A glutamate on a loop of the target, a putative lipoprotein from unclassified Methyloversatilis, set a negative charge beside a hydrophobic patch of leucine, phenylalanine and methionine. Facing it was a helical minibinder of 84 residues. Every structure and binding effect described here was predicted by computation, not measured.

Target sequence: MKKLLCLLFSVLALAACSPMKPTPAGQWDYQVLETPEGDVTGTLTITGPNADPKSFSVLMKANGSELAMDRFTFDSETNKIDGEFIYSGMKVKVDAKQHESGDEITGAMWVSGLDFPFKATRKK

Starting binder: SILYRMIRELLAFVIAVLPDAKRAVREERDGERRTRLKRHRNRLIHMRARLRRMLRDPGDVEDALALLDIYKRTAERIVRKLQE

Computed backbone of the complex, before any changes:
Amino acid sequence: MKKLLCLLFSVLALAACSPMKPTPAGQWDYQVLETPEGDVTGTLTITGPNADPKSFSVLMKANGSELAMDRFTFDSETNKIDGEFIYSGMKVKVDAKQHESGDEITGAMWVSGLDFPFKATRKK
Amino acid sequence: SILYRMIRELLAFVIAVLPDAKRAVREERDGERRTRLKRHRNRLIHMRARLRRMLRDPGDVEDALALLDIYKRTAERIVRKLQE
């Protein structure tokens, strides 16, 4: 009786830990198209969530350089991504969406009112 | 001033390129390439509107100069892409 109840609670705990909706955490290959410097490619390392469950830490790497984002949020209900970083003194905003598969992010990076297409594919 | 001259010159350049960008969209048959050309055209339209506003009020000089640099480089790249 007591051992069955303990087993039942363990099964409920496992069911409560069932696979979660994909988050942006992980490693990504990204590209930004048609920038003033051409097409940019690199990698993203996304860790989180942080203390705020919508907040993630992002390290961008391209051409041997690294840059941390100042803000990156992911809304698990809408899959919307909102990010921000400074590049060469200019504020860049990221407005993107993670696909339901969890394997792609698409959207744009915005600088001075111009949008530059952005895509990231999760590394395997 | 030098700033207003830079704004006027870039605005004139954007205005001169815009008909070519519009024609390129109109004549392109490939869906993917046509979508890219529409983005180029729309960027030029946005730049034209923003540069016209800057002629009335350029705001902070250093911010204006940074914007002009990005717009100029982007417009020049669009011209090269229209020629491909």
């Amino acid at each position: 009786m007591k051992k069955l109840l303990c087993l039942l609670f363990s099964v409920l705990a496992l069911a409560a830990c069932s696979p979660m909706k994909p988050t942006p955490a992980g490693q990504w290959d990204y590209q930004v198209l048609e920038t003033p410097e051409g097409d940019v490619t690199g990698t993203l390392t996304i860790t989180g969530p942080n203390a705020d469950p919508k907040s993630f830490s992002v390290l961008m790497k391209a051409n041997g350089s690294e840059l941390a984002m100042d803000r990156f949020t992911f809304d698990s209900e809408t899959n919307k991504i909102d990010g921000e970083f400074i590049y060469s003194g200019m504020k860049v905003k990221v407005d993107a969406k993670q696909h339901e598969s969890g394997d792609e992010i698409t959207g744009a990076m915005w600088v001075s009112g111009l949008d530059f297409p952005f895509k990231a594919t999760r590394k395997k | 001033s030098i700033l207003y001259r830079m704004i006027r010159e870039l605005l004139a350049f954007v205005i001169a390129v815009l008909p070519d960008a519009k024609r390129a969209v109109r004549e392109e048959r490939d869906g993917e390439r046509r979508t890219r050309l529409k983005r180029h055209r729309n960027r030029l339209i946005h730049m034209r509107a923003r540069l016209r506003r800057m002629l009335r009020d350029p705001g902070d000089v250093e911010d204006a100069l940074a914007l002009l640099d990005i717009y100029k480089r982007t417009a020049e790249r669009i011209v090269r892409k229209l020629q491909e």

At the start, Arg39 and Arg43 on the binder's second helix formed salt bridges with that glutamate, Glu34, while the third helix lay across target Pro36, Met90 and Leu114. Each round made substitutions in the working design, meaning the best binder so far, and was judged against it.

## Round 1: Phe13Arg

Phe13, on the binder's first helix, had no consistent contact with the target. Replacing it with arginine left predicted binding about the same. The arginine found no partner either, as might be expected away from the interface, and Phe13 stayed.

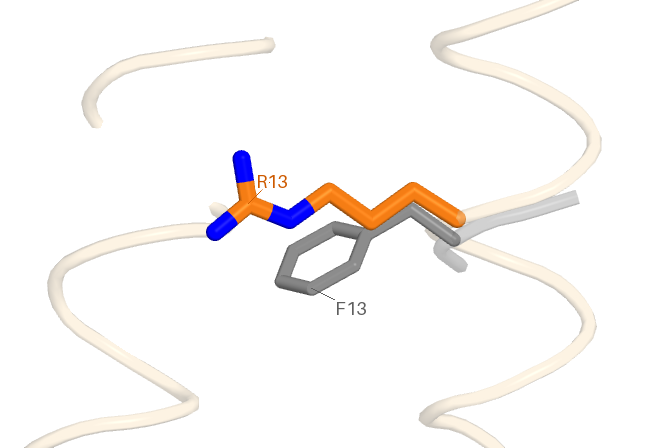
Phe13Arg, with the old side chain gray and the new one orange; target residues, blue in close-ups, are too distant to appear. These views use one predicted model apiece and draw its polar contacts as dashes; the text follows the consensus of the predictions, so the two can differ.

## Round 2: Tyr71Leu

Tyr71, on the third helix, hydrogen-bonded to the backbone of target Ser112 and rested against Leu114. Leucine here was predicted to weaken binding severely. The variant could not be placed reliably on the target and was dropped. Leucine lacks tyrosine's reach, ring and hydroxyl, any of which may have mattered.

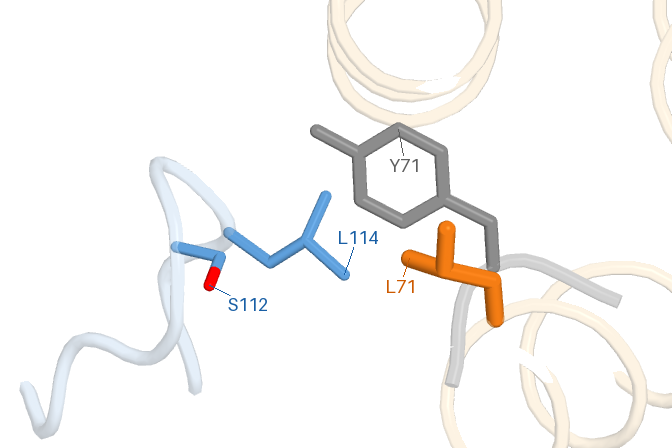
Tyr71Leu beside target Ser112 and Leu114.

## Round 3: Arg77Tyr

Farther along that helix, Arg77 hydrogen-bonded to the backbone of target Thr35 and touched Gly38. Tyrosine was predicted to strengthen binding greatly. It lay against target Glu34, Pro36 and Gly38, suggesting that this loop suited a broad, rigid ring better than a flexible chain. Tyr77 entered the working design.

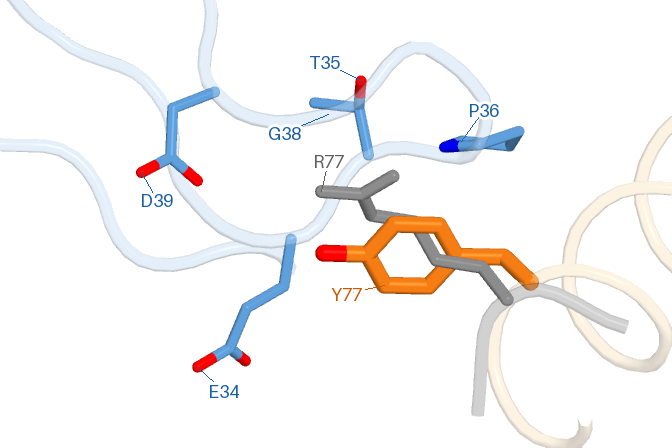
Arg77Tyr with target Glu34, Thr35, Pro36, Gly38 and Asp39.

## Round 4: Arg34Lys and Leu67Thr

The binder's Arg34, on the second helix, made no lasting target contact, while Leu67, on the third, touched target Ser112. Together the substitutions had little effect on predicted binding. Thr67 kept the contact and added a hydrogen bond to Ser112, perhaps merely replacing bonds to water, and Lys34 remained unengaged. Neither was kept.

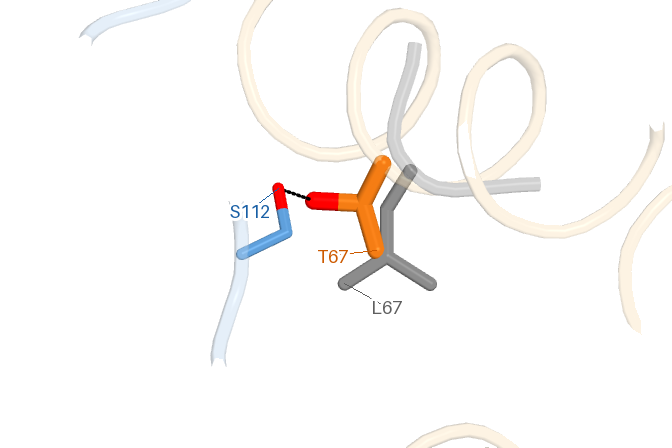
Leu67Thr next to target Ser112.

## Round 5: His40Phe and Arg43Leu

On the second helix, His40 touched target Glu34, while Arg43 paired with its charge, touched target Leu114 and hydrogen-bonded to the Asp115 backbone. The double substitution was predicted to improve binding and was carried forward.

Phe40 sat against Glu34 and Leu43 against Leu114. Nearby binder arginines took over the polar work: Arg36 formed a salt bridge with Glu34, and Arg39 gave up its own and bonded to the Asp115 backbone. The gain could have come from either substitution or both.

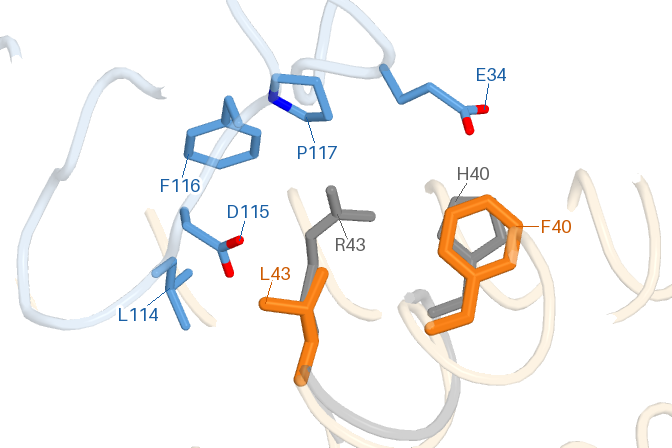
His40Phe and Arg43Leu with target Glu34 and Leu114 through Pro117.

## Round 6: Phe40His

Binder Phe40, lying against target Glu34, went back to histidine while Leu43 stayed. This was predicted to impair binding. His40 hydrogen-bonded to Glu34 and binder Arg39 regained its salt bridge, but Tyr77 lost a hydrogen bond to the same glutamate. In this setting, the larger ring's packing may have been worth more than another polar contact, and Phe40 remained.

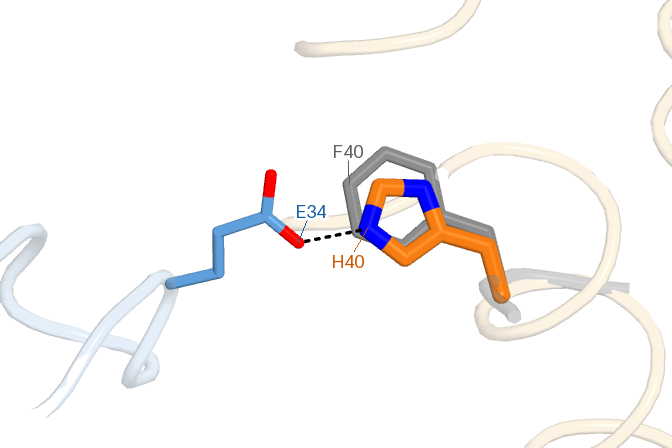
Phe40His beside target Glu34.

## Round 7: Ile70Phe

Ile70, on the third helix, touched target Pro36 and Met90. Phenylalanine in its place was predicted to strengthen binding. The ring kept both contacts and also reached target Val111, Leu114 and Phe116, probably filling the hydrophobic patch more completely. Phe70 joined the working design.

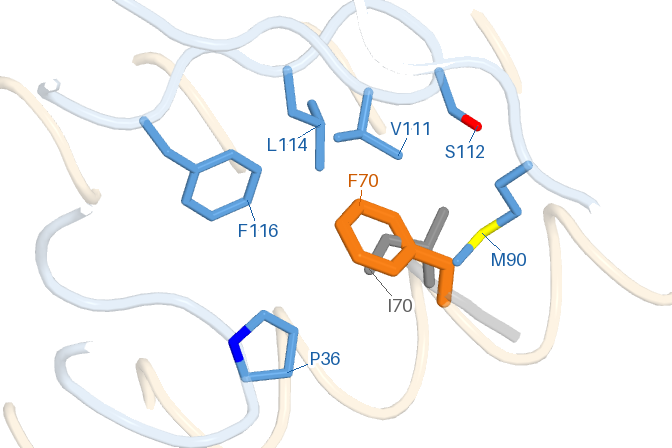
Ile70Phe among target Pro36, Met90, Val111, Ser112, Leu114 and Phe116.

## Round 8: Arg36Gln

Arg36, on the second helix, leaned on target Glu34 and formed a salt bridge with it. The change to glutamine was predicted to weaken binding. Gln36 still touched the glutamate and hydrogen-bonded to it, but a neutral amide presumably could not replace the attraction between opposite charges. Arg36 was retained.

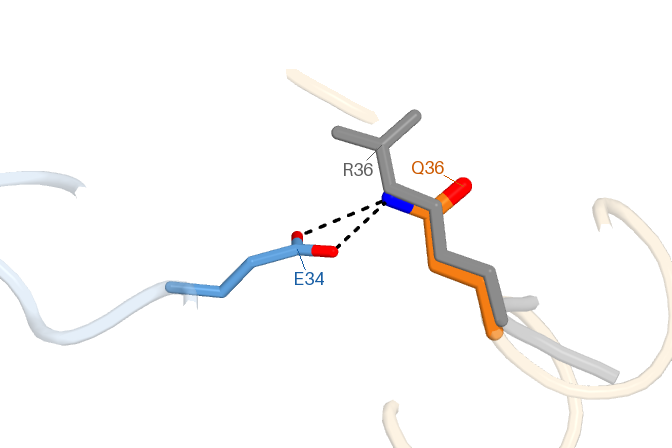
Arg36Gln with target Glu34.

## Round 9: Arg39Leu and Tyr77Leu

Binder Arg39 bonded to the backbone of target Asp115 and touched Phe116 and Pro117. Binder Tyr77 covered the target loop at Glu34, Pro36 and Gly38, with a hydrogen bond to the glutamate. Turning both into leucine was predicted to impair binding sharply. No dependable bound arrangement emerged, and the pair was discarded. Losing polar contacts on both helices may explain the result, though the share of each substitution was unknown.

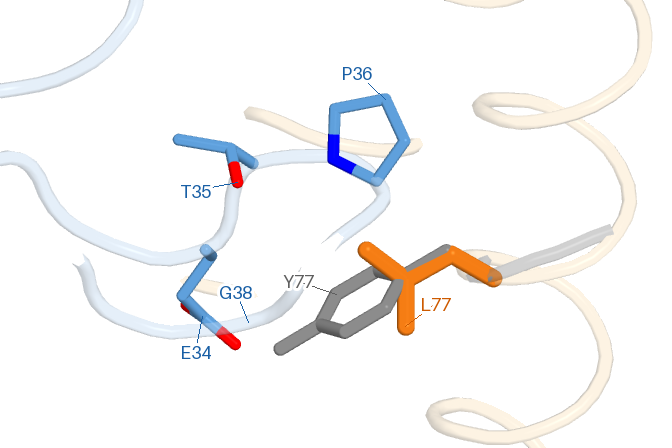
Tyr77Leu, overlaid on the earlier design's pose, with target Glu34, Thr35, Pro36 and Gly38.

## Round 10: Arg39Leu, Phe40Asn and Tyr71Met

In the working design, Arg39 met target Asp115 through Pro117, Phe40 met Glu34, and Tyr71 met Ser112 and Leu114. Replacing all three was predicted to weaken binding greatly, so none of the changes was kept. The complex was too uncertain for new contacts to be read. Methionine cannot reproduce tyrosine's hydrogen bond to the backbone, but that was only one possible cause.

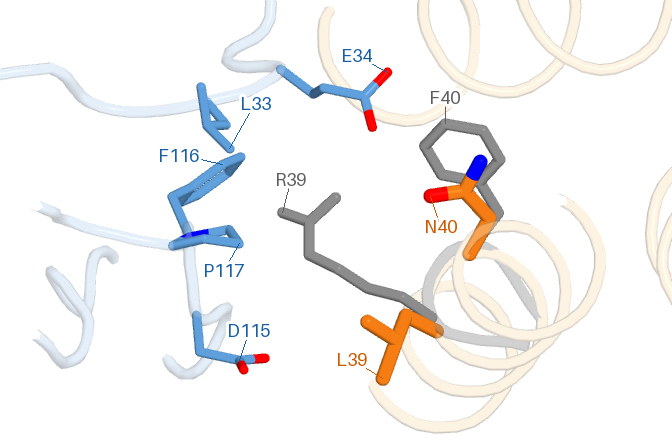
Arg39Leu and Phe40Asn, overlaid on the earlier design's pose, with target Leu33, Glu34 and Asp115 through Pro117.

## Round 11: Phe40His

With Phe70 now in the binder, histidine again replaced the Phe40 that touched target Glu34. As before, it was predicted to impair binding. His40 made the same hydrogen bond to Glu34, apparently a poor trade for phenylalanine's packing while Leu43 was its neighbor. The working design stood.

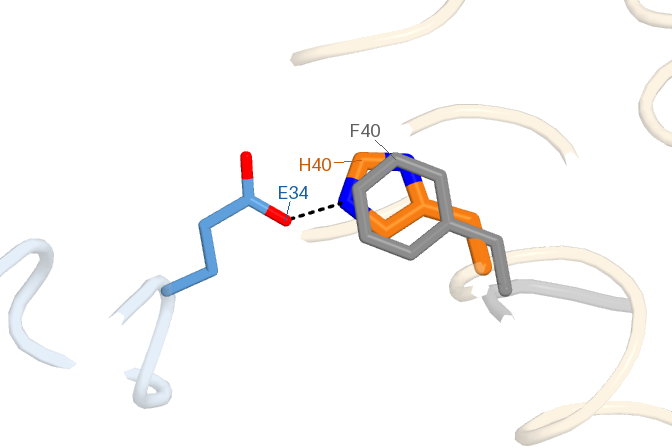
Phe40His and target Glu34.

## Round 12: Thr74Ile

Thr74, a small residue on the third helix, rested on target Leu114. Isoleucine was predicted to weaken binding by a wide margin and was not adopted.

Ile74 reached target Pro36 and Phe116 as well as Leu114. However, binder His46 lost a hydrogen bond to the backbone of target Gly113, and binder Leu67 and Tyr71 lost their packing against Ser112. The extra bulk may have wedged the surfaces apart.

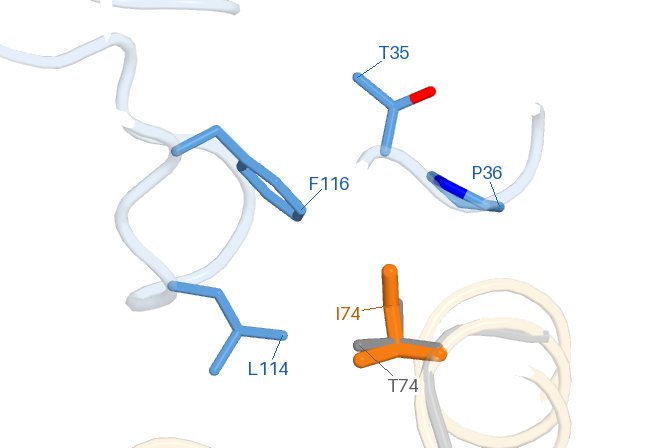
Thr74Ile with target Thr35, Pro36, Leu114 and Phe116.

## Round 13: Phe40Pro and Leu43Ile

Binder Phe40 and Leu43 touched target Glu34 and Leu114, respectively. Substituting proline and isoleucine was predicted to impair binding severely. Ile43 still met Leu114, but Pro40 had no stable contact, and binder Arg36, His46 and Met47 each lost an interaction. Proline disrupts a helix's backbone hydrogen bonds, so distortion of the second helix was plausible, although isoleucine may have contributed. Both were set aside.

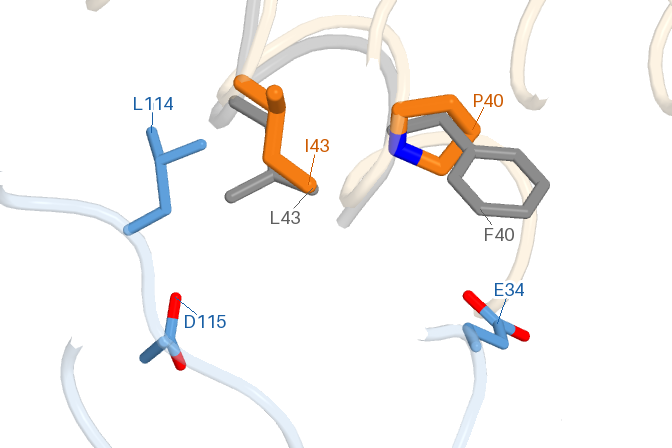
Phe40Pro and Leu43Ile with target Glu34, Leu114 and Asp115.

## Round 14: Phe40His, Leu43Arg and Ala66Arg

Binder Phe40 and Leu43, still against target Glu34 and Leu114, reverted to their starting residues. On the third helix, Ala66, which only grazed target Met90, became arginine. The combination was predicted to improve binding and became the working design.

His40 touched Glu34, and Arg66 reached target Gly89. Arg43 formed a salt bridge with Glu34, bonded to the target's Asp115 backbone and lay along Leu114 and Phe116. Binder Arg39 also paired with Glu34, in place of Arg36. Histidine had fared worse alone, so its new companions probably compensated for it or changed what the position needed, but their effects could not be separated.

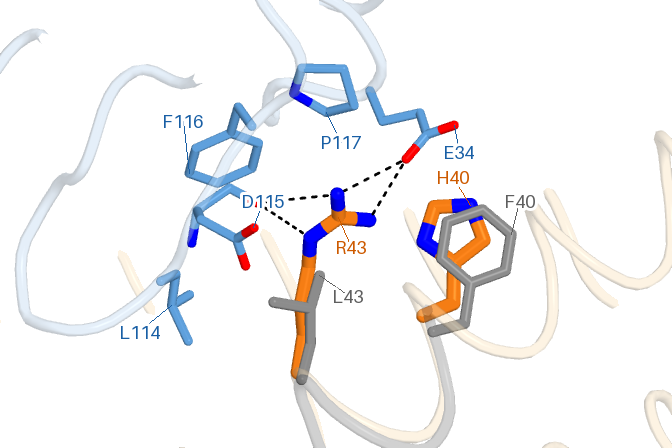
Phe40His and Leu43Arg with target Glu34 and Leu114 through Pro117.

## Round 15: Arg43Trp and Arg66Leu

Binder Arg43 linked target Glu34 to the strand around Asp115, and Arg66 touched target Gly89. With tryptophan and leucine in their places, predicted binding was essentially unchanged. Trp43 lay along target Leu114 through Phe116 and hydrogen-bonded to Asp115, possibly offsetting the lost salt bridge, while Leu66 kept the Gly89 contact. Both arginines stayed in the working design.

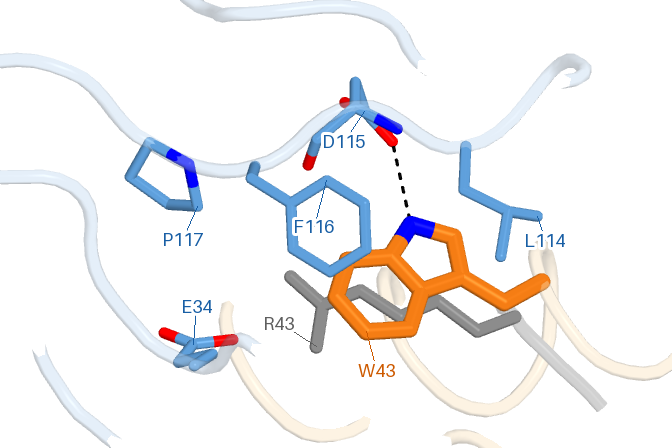
Arg43Trp with target Glu34 and Leu114 through Pro117.

## Round 16: Met47Leu, Phe70Ser and Tyr77Gln

Binder Met47 touched target Leu114, Phe70 filled the patch around target Met90, and Tyr77 covered the loop around target Pro36. These substitutions together were predicted to weaken binding drastically. The variant had no trustworthy placement and was dropped. Exchanging two aromatic rings for smaller polar groups probably removed much of the packing, though no single change could be blamed.

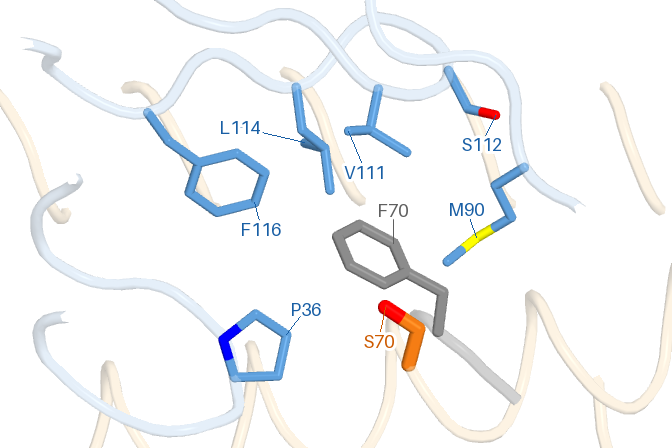
Phe70Ser among target Pro36, Met90, Val111, Ser112, Leu114 and Phe116.

## What the target wants

The best design came from round 14. It carried Ala66Arg, Ile70Phe and Arg77Tyr, and was predicted to bind far more strongly than the start, with a confidently modelled interface.

Final binder: SILYRMIRELLAFVIAVLPDAKRAVREERDGERRTRLKRHRNRLIHMRARLRRMLRDPGDVEDALRLLDFYKRTAEYIVRKLQE

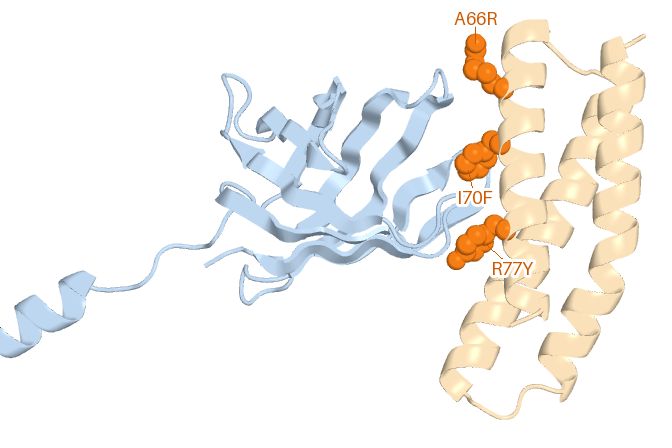
The final complex, with the target pale blue, the binder pale orange and side chains that differ from the start as orange spheres.

The predictions favored three aromatic residues on the binder's third helix: Phe70 in the hydrophobic patch, Tyr71 bonded to the backbone of target Ser112, and Tyr77 against the loop from Glu34 to Gly38. Between them, binder position 74 did much better as a small threonine than as isoleucine.

On the second helix, they favored arginines within reach of target Glu34, supplied from position 36 or from 39 and 43. Position 43 accommodated leucine, arginine or tryptophan in different combinations, each touching target Leu114. Position 40 preferred phenylalanine beside Leu43, although the best design paired histidine with Arg43.

The changes to avoid, by these predictions, were stripping the third helix of its rings, crowding position 74 and neutralizing an arginine paired with Glu34 without compensating contacts. Combinations containing Leu39 or Pro40 also fared badly. An added hydrogen bond or wider contact did not by itself improve predicted binding, especially when neighboring residues lost their hold on the target.